# Side-chain swaps in a minibinder against an FCP1 homology domain

The target is a bacterial FCP1 homology domain-containing protein.

Target sequence: MKIAFDIDDTILIPSVARFGVNAPNHDTIQIYKWFQNQGCEMILWSGSGVDWARTWGNEFELQPFEVRVKEKSNDIDIAFDDCDVDLAKVNVRVKRVNNSISRKEWNKTKHN

Starting binder: MAVRFSAEQQEALRSAFGIDMDIEITITDPDGERATVKGHMTREDLEPVLRVLREIADELERSDRRRRRRRRRR

The two are predicted to dock like this:
Amino acid sequence: MKIAFDIDDTILIPSVARFGVNAPNHDTIQIYKWFQNQGCEMILWSGSGVDWARTWGNEFELQPFEVRVKEKSNDIDIAFDDCDVDLAKVNVRVKRVNNSISRKEWNKTKHN
Amino acid sequence: MAVRFSAEQQEALRSAFGIDMDIEITITDPDGERATVKGHMTREDLEPVLRVLREIADELERSDRRRRRRRRRR
């Protein structure tokens, strides 16, 4: 079974977002690792290019993975993305809140 | 024809509230009809939801194989 993950706003929280740091999205990385631990073939891709996907896959220590050009493929079973895409048999949109405080900031505020 | 979400699959996906992400799961059959389930996923419910996703993908692969064989026979 082949499982693909987008980079921007899926695995990666980009530095242009709040708090100015390129950071891992731990929630989606947990999903990634769950499928990987099931013996699935992991694929990383990005509209920003294969080098971008490879860089963040390595930086977040997500090996083993294959890097592909981001395009629809008949052999990809599930695709995780922050956008509505038609790239795999099952497309799962995971959406972060871009126009409000981050979930981390919100949780910090609630505890105080 | 693509596999539709079962009532149990829809219930499992809807019960996955509380993780810090909104999810939307979409399957499009060859006739262009879409089936979409929206929900919110929790850390406690993560594994059950991911098992449902894997099950759906496996069923769609089986369905595609059966449909390809029917088309070849005319």
């Amino acid at each position: 079974m082949k499982i693909a993950f987008d980079i921007d706003d899926t695995i990666l929280i980009p530095s242009v977002a709040r708090f100015g740091v390129n950071a891992p999205n731990h929630d989606t990385i947990q999903i990634y690792k769950w499928f990987q631990n099931q013996g699935c073939e992991m694929i990383l891709w990005s509209g920003s290019g294969v080098d971008w996907a490879r860089t963040w896959g390595n930086e977040f220590e997500l090996q083993p993975f294959e890097v592909r050009v981001k395009e629809k493929s008949n052999d990809i079973d599930i695709a995780f993305d922050d956008c509505d895409v038609d790239l795999a048999k099952v497309n799962v949109r995971v959406k972060r809140v871009n126009n409000s405080i981050s979930r981390k900031e919100w949780n910090k505020t609630k505890h105080n | 024809m693509a596999v539709r979400f079962s009532a149990e699959q829809q219930e499992a996906l809807r019960s996955a509230f509380g993780i810090d992400m909104d999810i939307e799961i979409t399957i499009t059959d060859p006739d262009g009809e879409r089936a979409t389930v929206k929900g919110h996923m929790t850390r406690e419910d993560l594994e059950p939801v991911l098992r449902v996703l894997r099950e759906i993908a496996d069923e769609l692969e089986r369905s595609d194989r059966r449909r390809r064989r029917r088309r070849r026979r005319r």

Nothing here is measured: every structure and every effect on binding is a computer prediction.

## 1. D20→N

Where does the D20→N mutant stand against the parent sequence, the best design so far, in predicted binding? Level with it, so the parent stays. In the binder's first strand, D20 only grazes target D27. The neutral N20 makes backbone hydrogen bonds with target D27 and V97 and rests against V97, to no clear benefit.

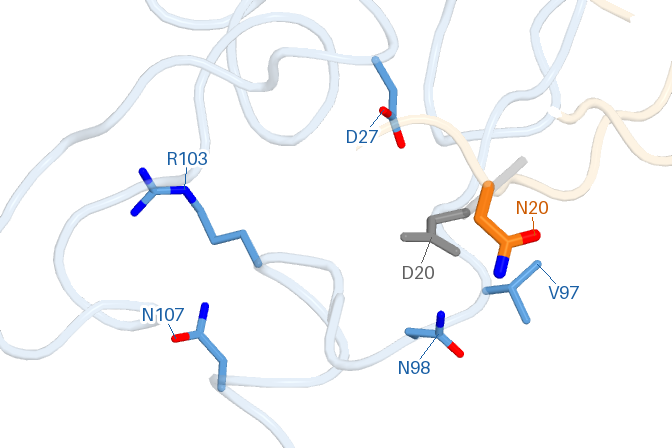
D20→N near target D27, V97 and N98, with the old side chain gray, the new one orange and target residues blue. Here and below, any dashes link polar atoms that lie close in one sampled model; the text goes by what most predictions agree on, which may be fewer bonds.

## 2. L50→H

Does L50→H retain, exceed or fall short of the parent's predicted binding? It falls short and is dropped. L50, in the binder's second helix, sits against target I31, W34 and F35. The mutant has no reliable placement, perhaps because a polar ring suits this greasy patch poorly.

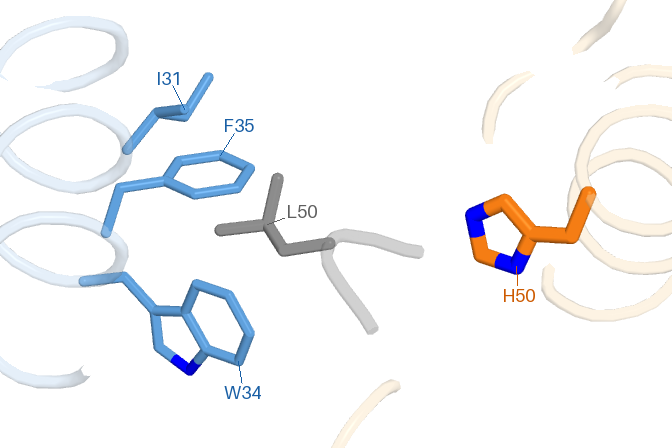
L50→H, overlaid on the earlier pose, with target I31, W34 and F35.

## 3. D20→Q, I23→R, D58→M

Is this mutant expected to keep, gain or lose binding? Likely to lose a great deal, and it is discarded. Binder D20, I23 and D58 only brush target D27, R93/V94 and M1, respectively, yet the new complex is uncertain. Arginine near the target's basic R93 and K95 is a plausible problem, but no swap is tested alone.

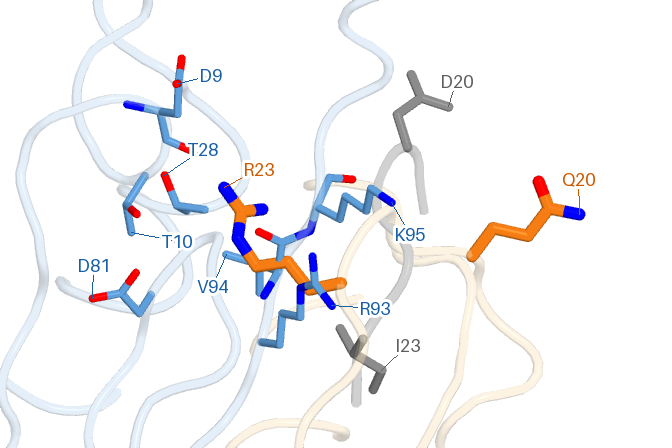
D20→Q and I23→R, overlaid on the earlier pose, with target residues including T28, R93, V94 and K95.

## 4. E24→V, L60→D

Is predicted binding diminished by E24→V with L60→D? Yes, so neither is kept. Binder E24 pairs backbones with target R93, while L60, in the second helix, leans on target K89. No dependable pose emerges. Valine could still pair backbones, so losing E24's charge or L60's nonpolar surface seems a likelier cause.

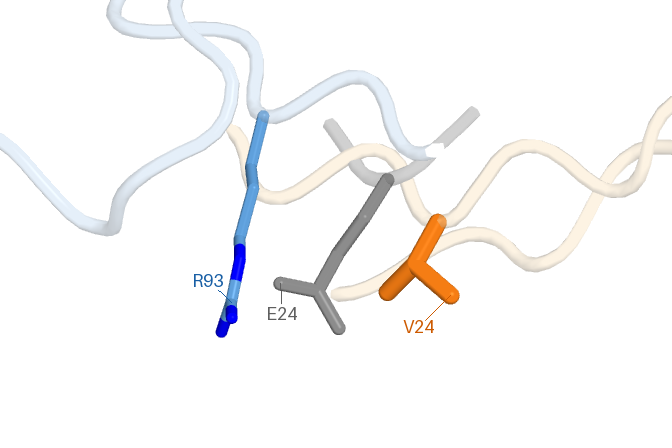
E24→V beside target R93.

## 5. D20→N, L50→M, R54→H

Do these swaps improve, impair or maintain predicted binding? They likely maintain it, and the parent stays. Flexible, nonpolar M50 keeps leucine's contacts and also reaches target F80. Binder H54 gives up arginine's hydrogen bond to target Q38 but lies against target M1, W34 and F35, while N20 makes only glancing contact. Gains and losses may cancel.

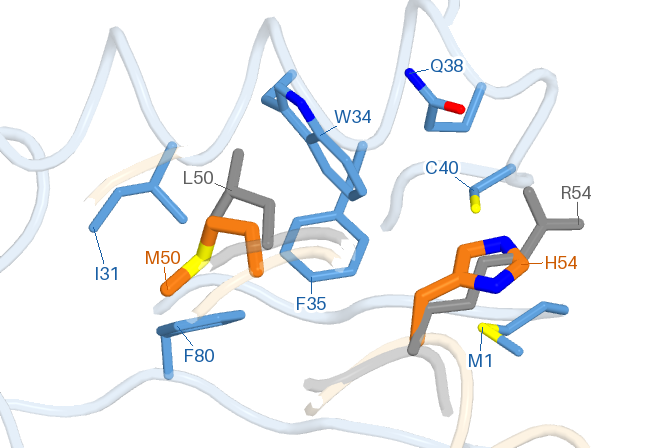
L50→M and R54→H among target M1, I31, W34, F35, Q38 and F80.

## 6. E24→D, L50→I, L60→Y

Where does this mutant stand in predicted binding? Behind the parent, and it is set aside. The swaps shorten the acid near target R93, bring a branch close to the helix backbone opposite target W34, and enlarge the side chain at target K89. Any could disturb the fit, and the pose is too uncertain to say which.

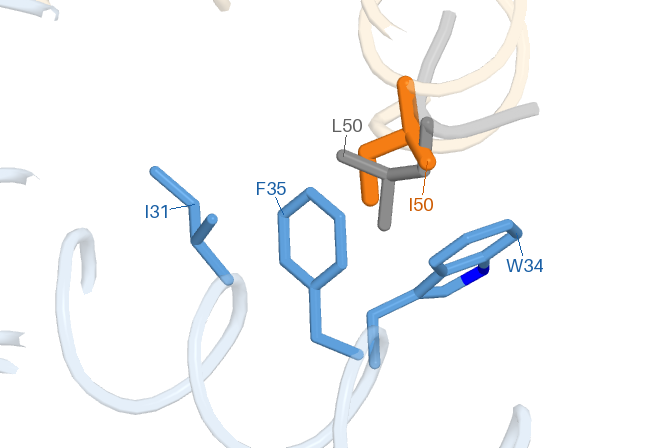
L50→I facing target I31, W34 and F35.

## 7. E61→V

Does E61→V retain, exceed or fall short of the parent's modelled binding? It retains it, without replacing the parent. In the second helix, binder E61 lies close to the like charge of target D77. Valine removes that pairing and touches target K89, which suggests the repulsion costs little.

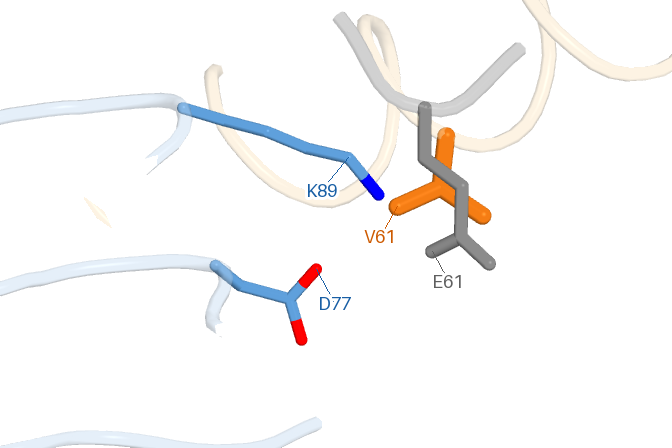
E61→V with target D77 and K89.

## 8. D20→K, E47→D, D58→P

Is this mutant expected to keep, gain or lose binding? Likely to lose heavily, so the parent stands. The swaps reverse a charge near target D27, shorten a side chain resting on target W34, and put proline in the binder's second helix. The mutant cannot be placed with confidence. Proline breaks helical hydrogen bonding and is a natural suspect, though an unproven one.

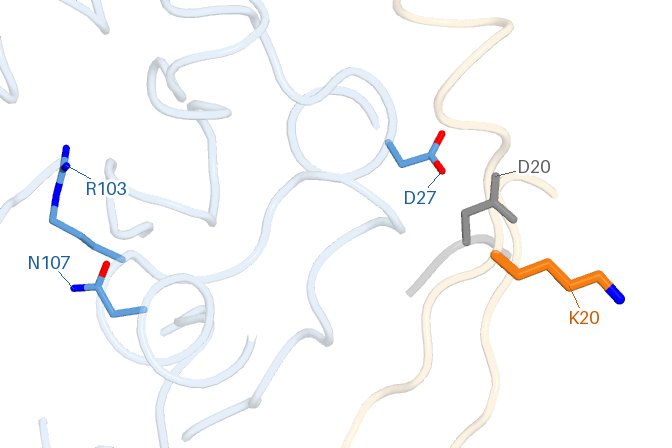
D20→K near target D27, R103 and N107.

## 9. E11→D, L50→G

Is predicted binding diminished by E11→D with L50→G? No, it is enhanced, and this mutant becomes the parent sequence. Position 11, in the binder's first helix, has no lasting target contact either way. G50 gives up leucine's packing and only skims target W34 and F35. Its neighbors gain, however: binder M41 reaches target I31, L46 reaches W34, and L53 reaches F35. Removing bulk may let the helix settle against the patch, although E11→D could also contribute.

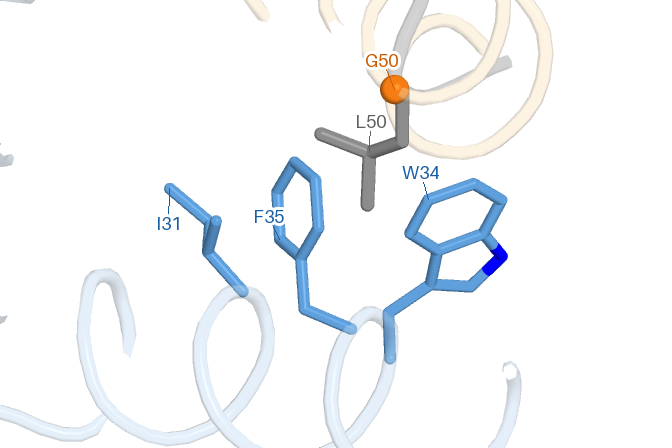
L50→G opposite target I31, W34 and F35.

## 10. E24→Q, R34→G, E61→I

Do these swaps improve, impair or maintain predicted binding? They likely impair it severely, and none is kept. In the parent, binder E24 lies against target R93, and E61 now forms a salt bridge with target K89. Binder R34, in the second strand, forms another with target D84. The mutant has no trustworthy pose, possibly because it loses these charges together or because glycine loosens the strand.

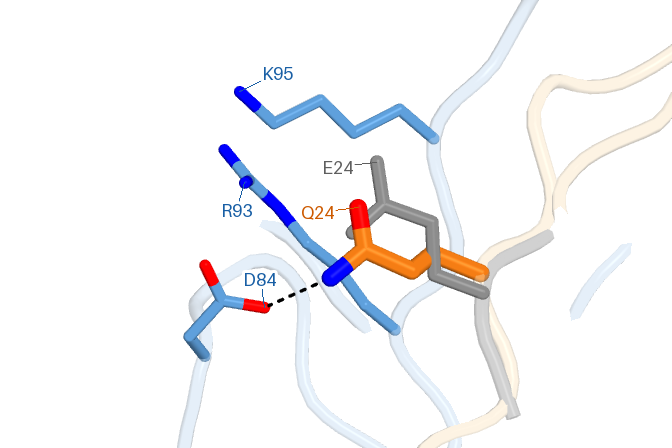
E24→Q with target D84, R93 and K95.

## 11. S15→G, R43→A, L46→I

Where does this mutant stand in predicted binding? Level with the parent, which stays. Binder position 15 loses a faint touch on target Q30, while position 43 keeps one. I46 remains on target W34 but trades I31 for Q30, so a similar nonpolar side chain appears acceptable there.

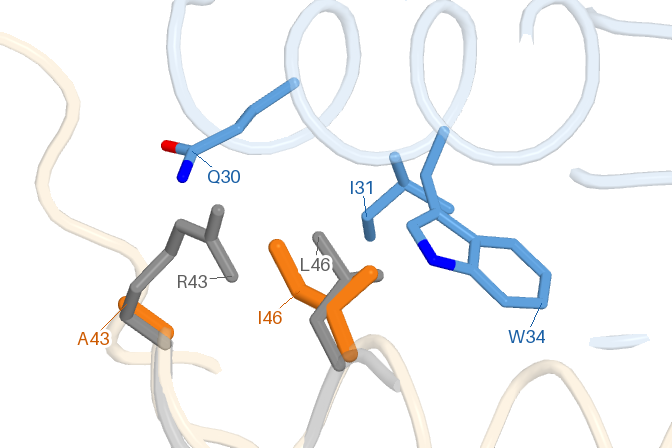
L46→I and R43→A beside target Q30, I31 and W34.

## 12. E8→A

Does E8→A retain, exceed or fall short of the parent's predicted binding? It exceeds it and is carried forward. Neither residue holds a steady target contact, so contacts do not explain the gain. Alanine favors helices and may steady the binder's first one.

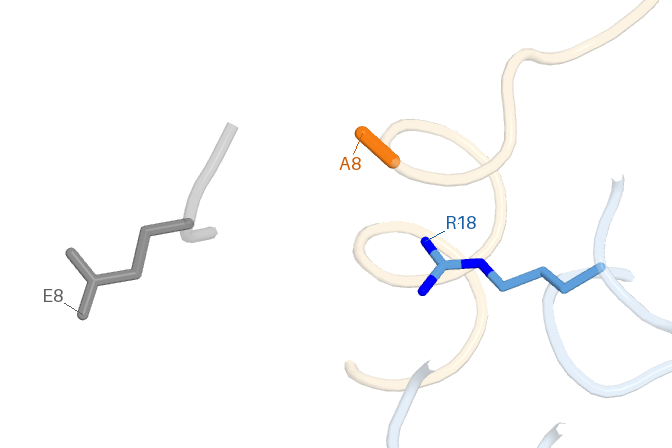
E8→A, with the old binder overlaid on the new pose, and target R18.

## 13. Q10→A, L13→A, I27→Y

Is this mutant expected to keep, gain or lose binding? Likely to gain, and it becomes the parent sequence. Binder positions 10 and 13 make no regular target contact before or after. In the first strand, Y27 covers target V90, as isoleucine does. Binder I56 now joins it there, while E24 stops packing against target R93. Fuller coverage of V90 may help, but the alanines could share the credit.

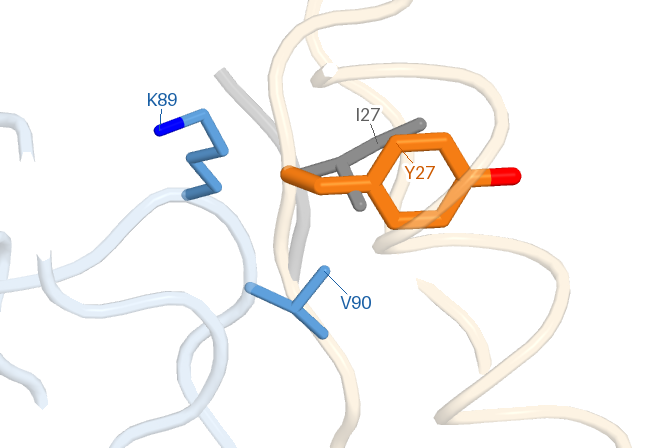
I27→Y next to target K89 and V90.

## 14. A12→L, K38→S, L46→T

Is predicted binding diminished in this mutant? Yes, sharply, and it is dropped. Binder positions 12 and 38 make no steady target contact. T46 still touches target I31 and W34 and adds a hydrogen bond to target Q30, and binder I23 gains target V92. However, binder G18 and R43 lose their hydrogen bonds to Q30, and L60 leaves target K89. The polar threonine may disrupt the arrangement around Q30, though the other swaps could matter too.

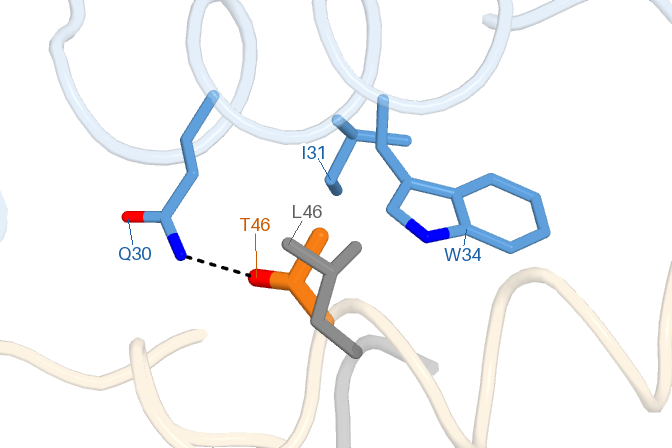
L46→T with target Q30, I31 and W34.

## 15. Q9→K, A12→L

Do these swaps improve, impair or maintain predicted binding? They likely maintain it, leaving the parent in place. Both lie in the binder's first helix without lasting target contact, and binder F17 picks up target H26. A12→L is tolerated here, pointing toward K38→S or L46→T as the trouble in mutant 14.

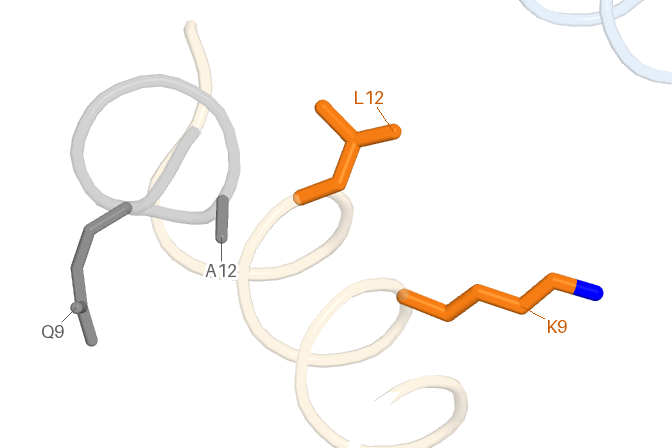
A12→L and Q9→K, with the old binder overlaid on the new pose and no target residue near enough to draw.

## 16. A12→L, E61→V

Where does this mutant stand in predicted binding? Level with the parent, so neither swap is adopted. Binder L12 now reaches target R103, and F17 makes a backbone hydrogen bond to target Q30. V61 loses the salt bridge with target K89 but still rests against it, suggesting that the bridge is dispensable or offset.

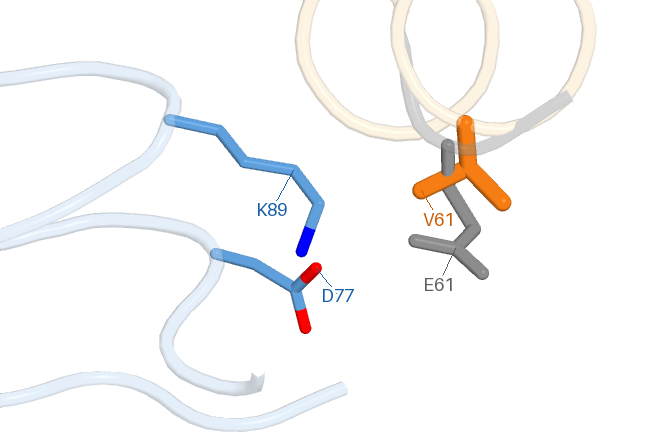
E61→V beside target D77 and K89.

## The resulting design

Mutant 13 is the best overall, with a confidently modelled interface and far better predicted binding than the start. It carries E8→A, Q10→A, E11→D, L13→A, I27→Y and L50→G.

Final binder: MAVRFSAAQADAARSAFGIDMDIEITYTDPDGERATVKGHMTREDLEPVGRVLREIADELERSDRRRRRRRRRR

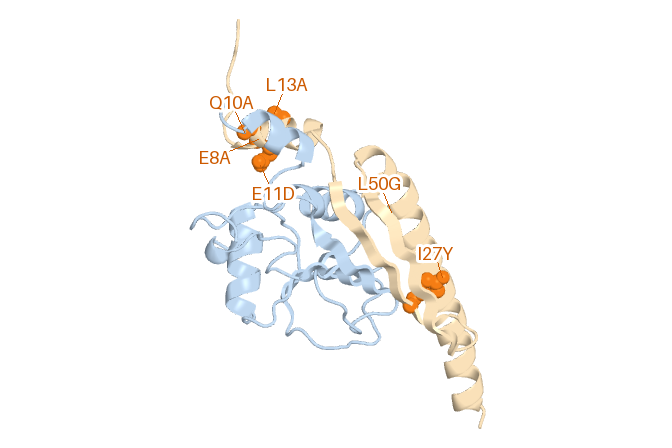
The final complex, with the target pale blue, the binder pale orange and side chains that differ from the start as orange spheres.

## What this target wants

The predictions favor a strand that pairs with the target's, joining the backbones of binder D20, D22, E24 and T26 to target V97, K95, R93 and N91. Between them, nonpolar M21 and I25 cover target V94 and V92, while aromatic Y27 shares target V90 with binder I56.

They also favor nonpolar side chains at binder 41, 46 and 53 over target I31, W34, F35 and F80, with long ones at 47, 51 and 54 lying on W34. Glycine at binder 50 appears to make room for this, although leucine and methionine are tolerated. Binder A57 and L60 extend the packing to target I78 and K89, and G18 and R43 hydrogen-bond to target Q30. Position 61 accepts glutamate or valine, and alanine helps at position 8 without steady contact.

The predictions disfavor histidine at binder 50. From combined swaps only, they also caution against threonine at 46, arginine at 23, proline at 58, and replacing E24, R34 or L60.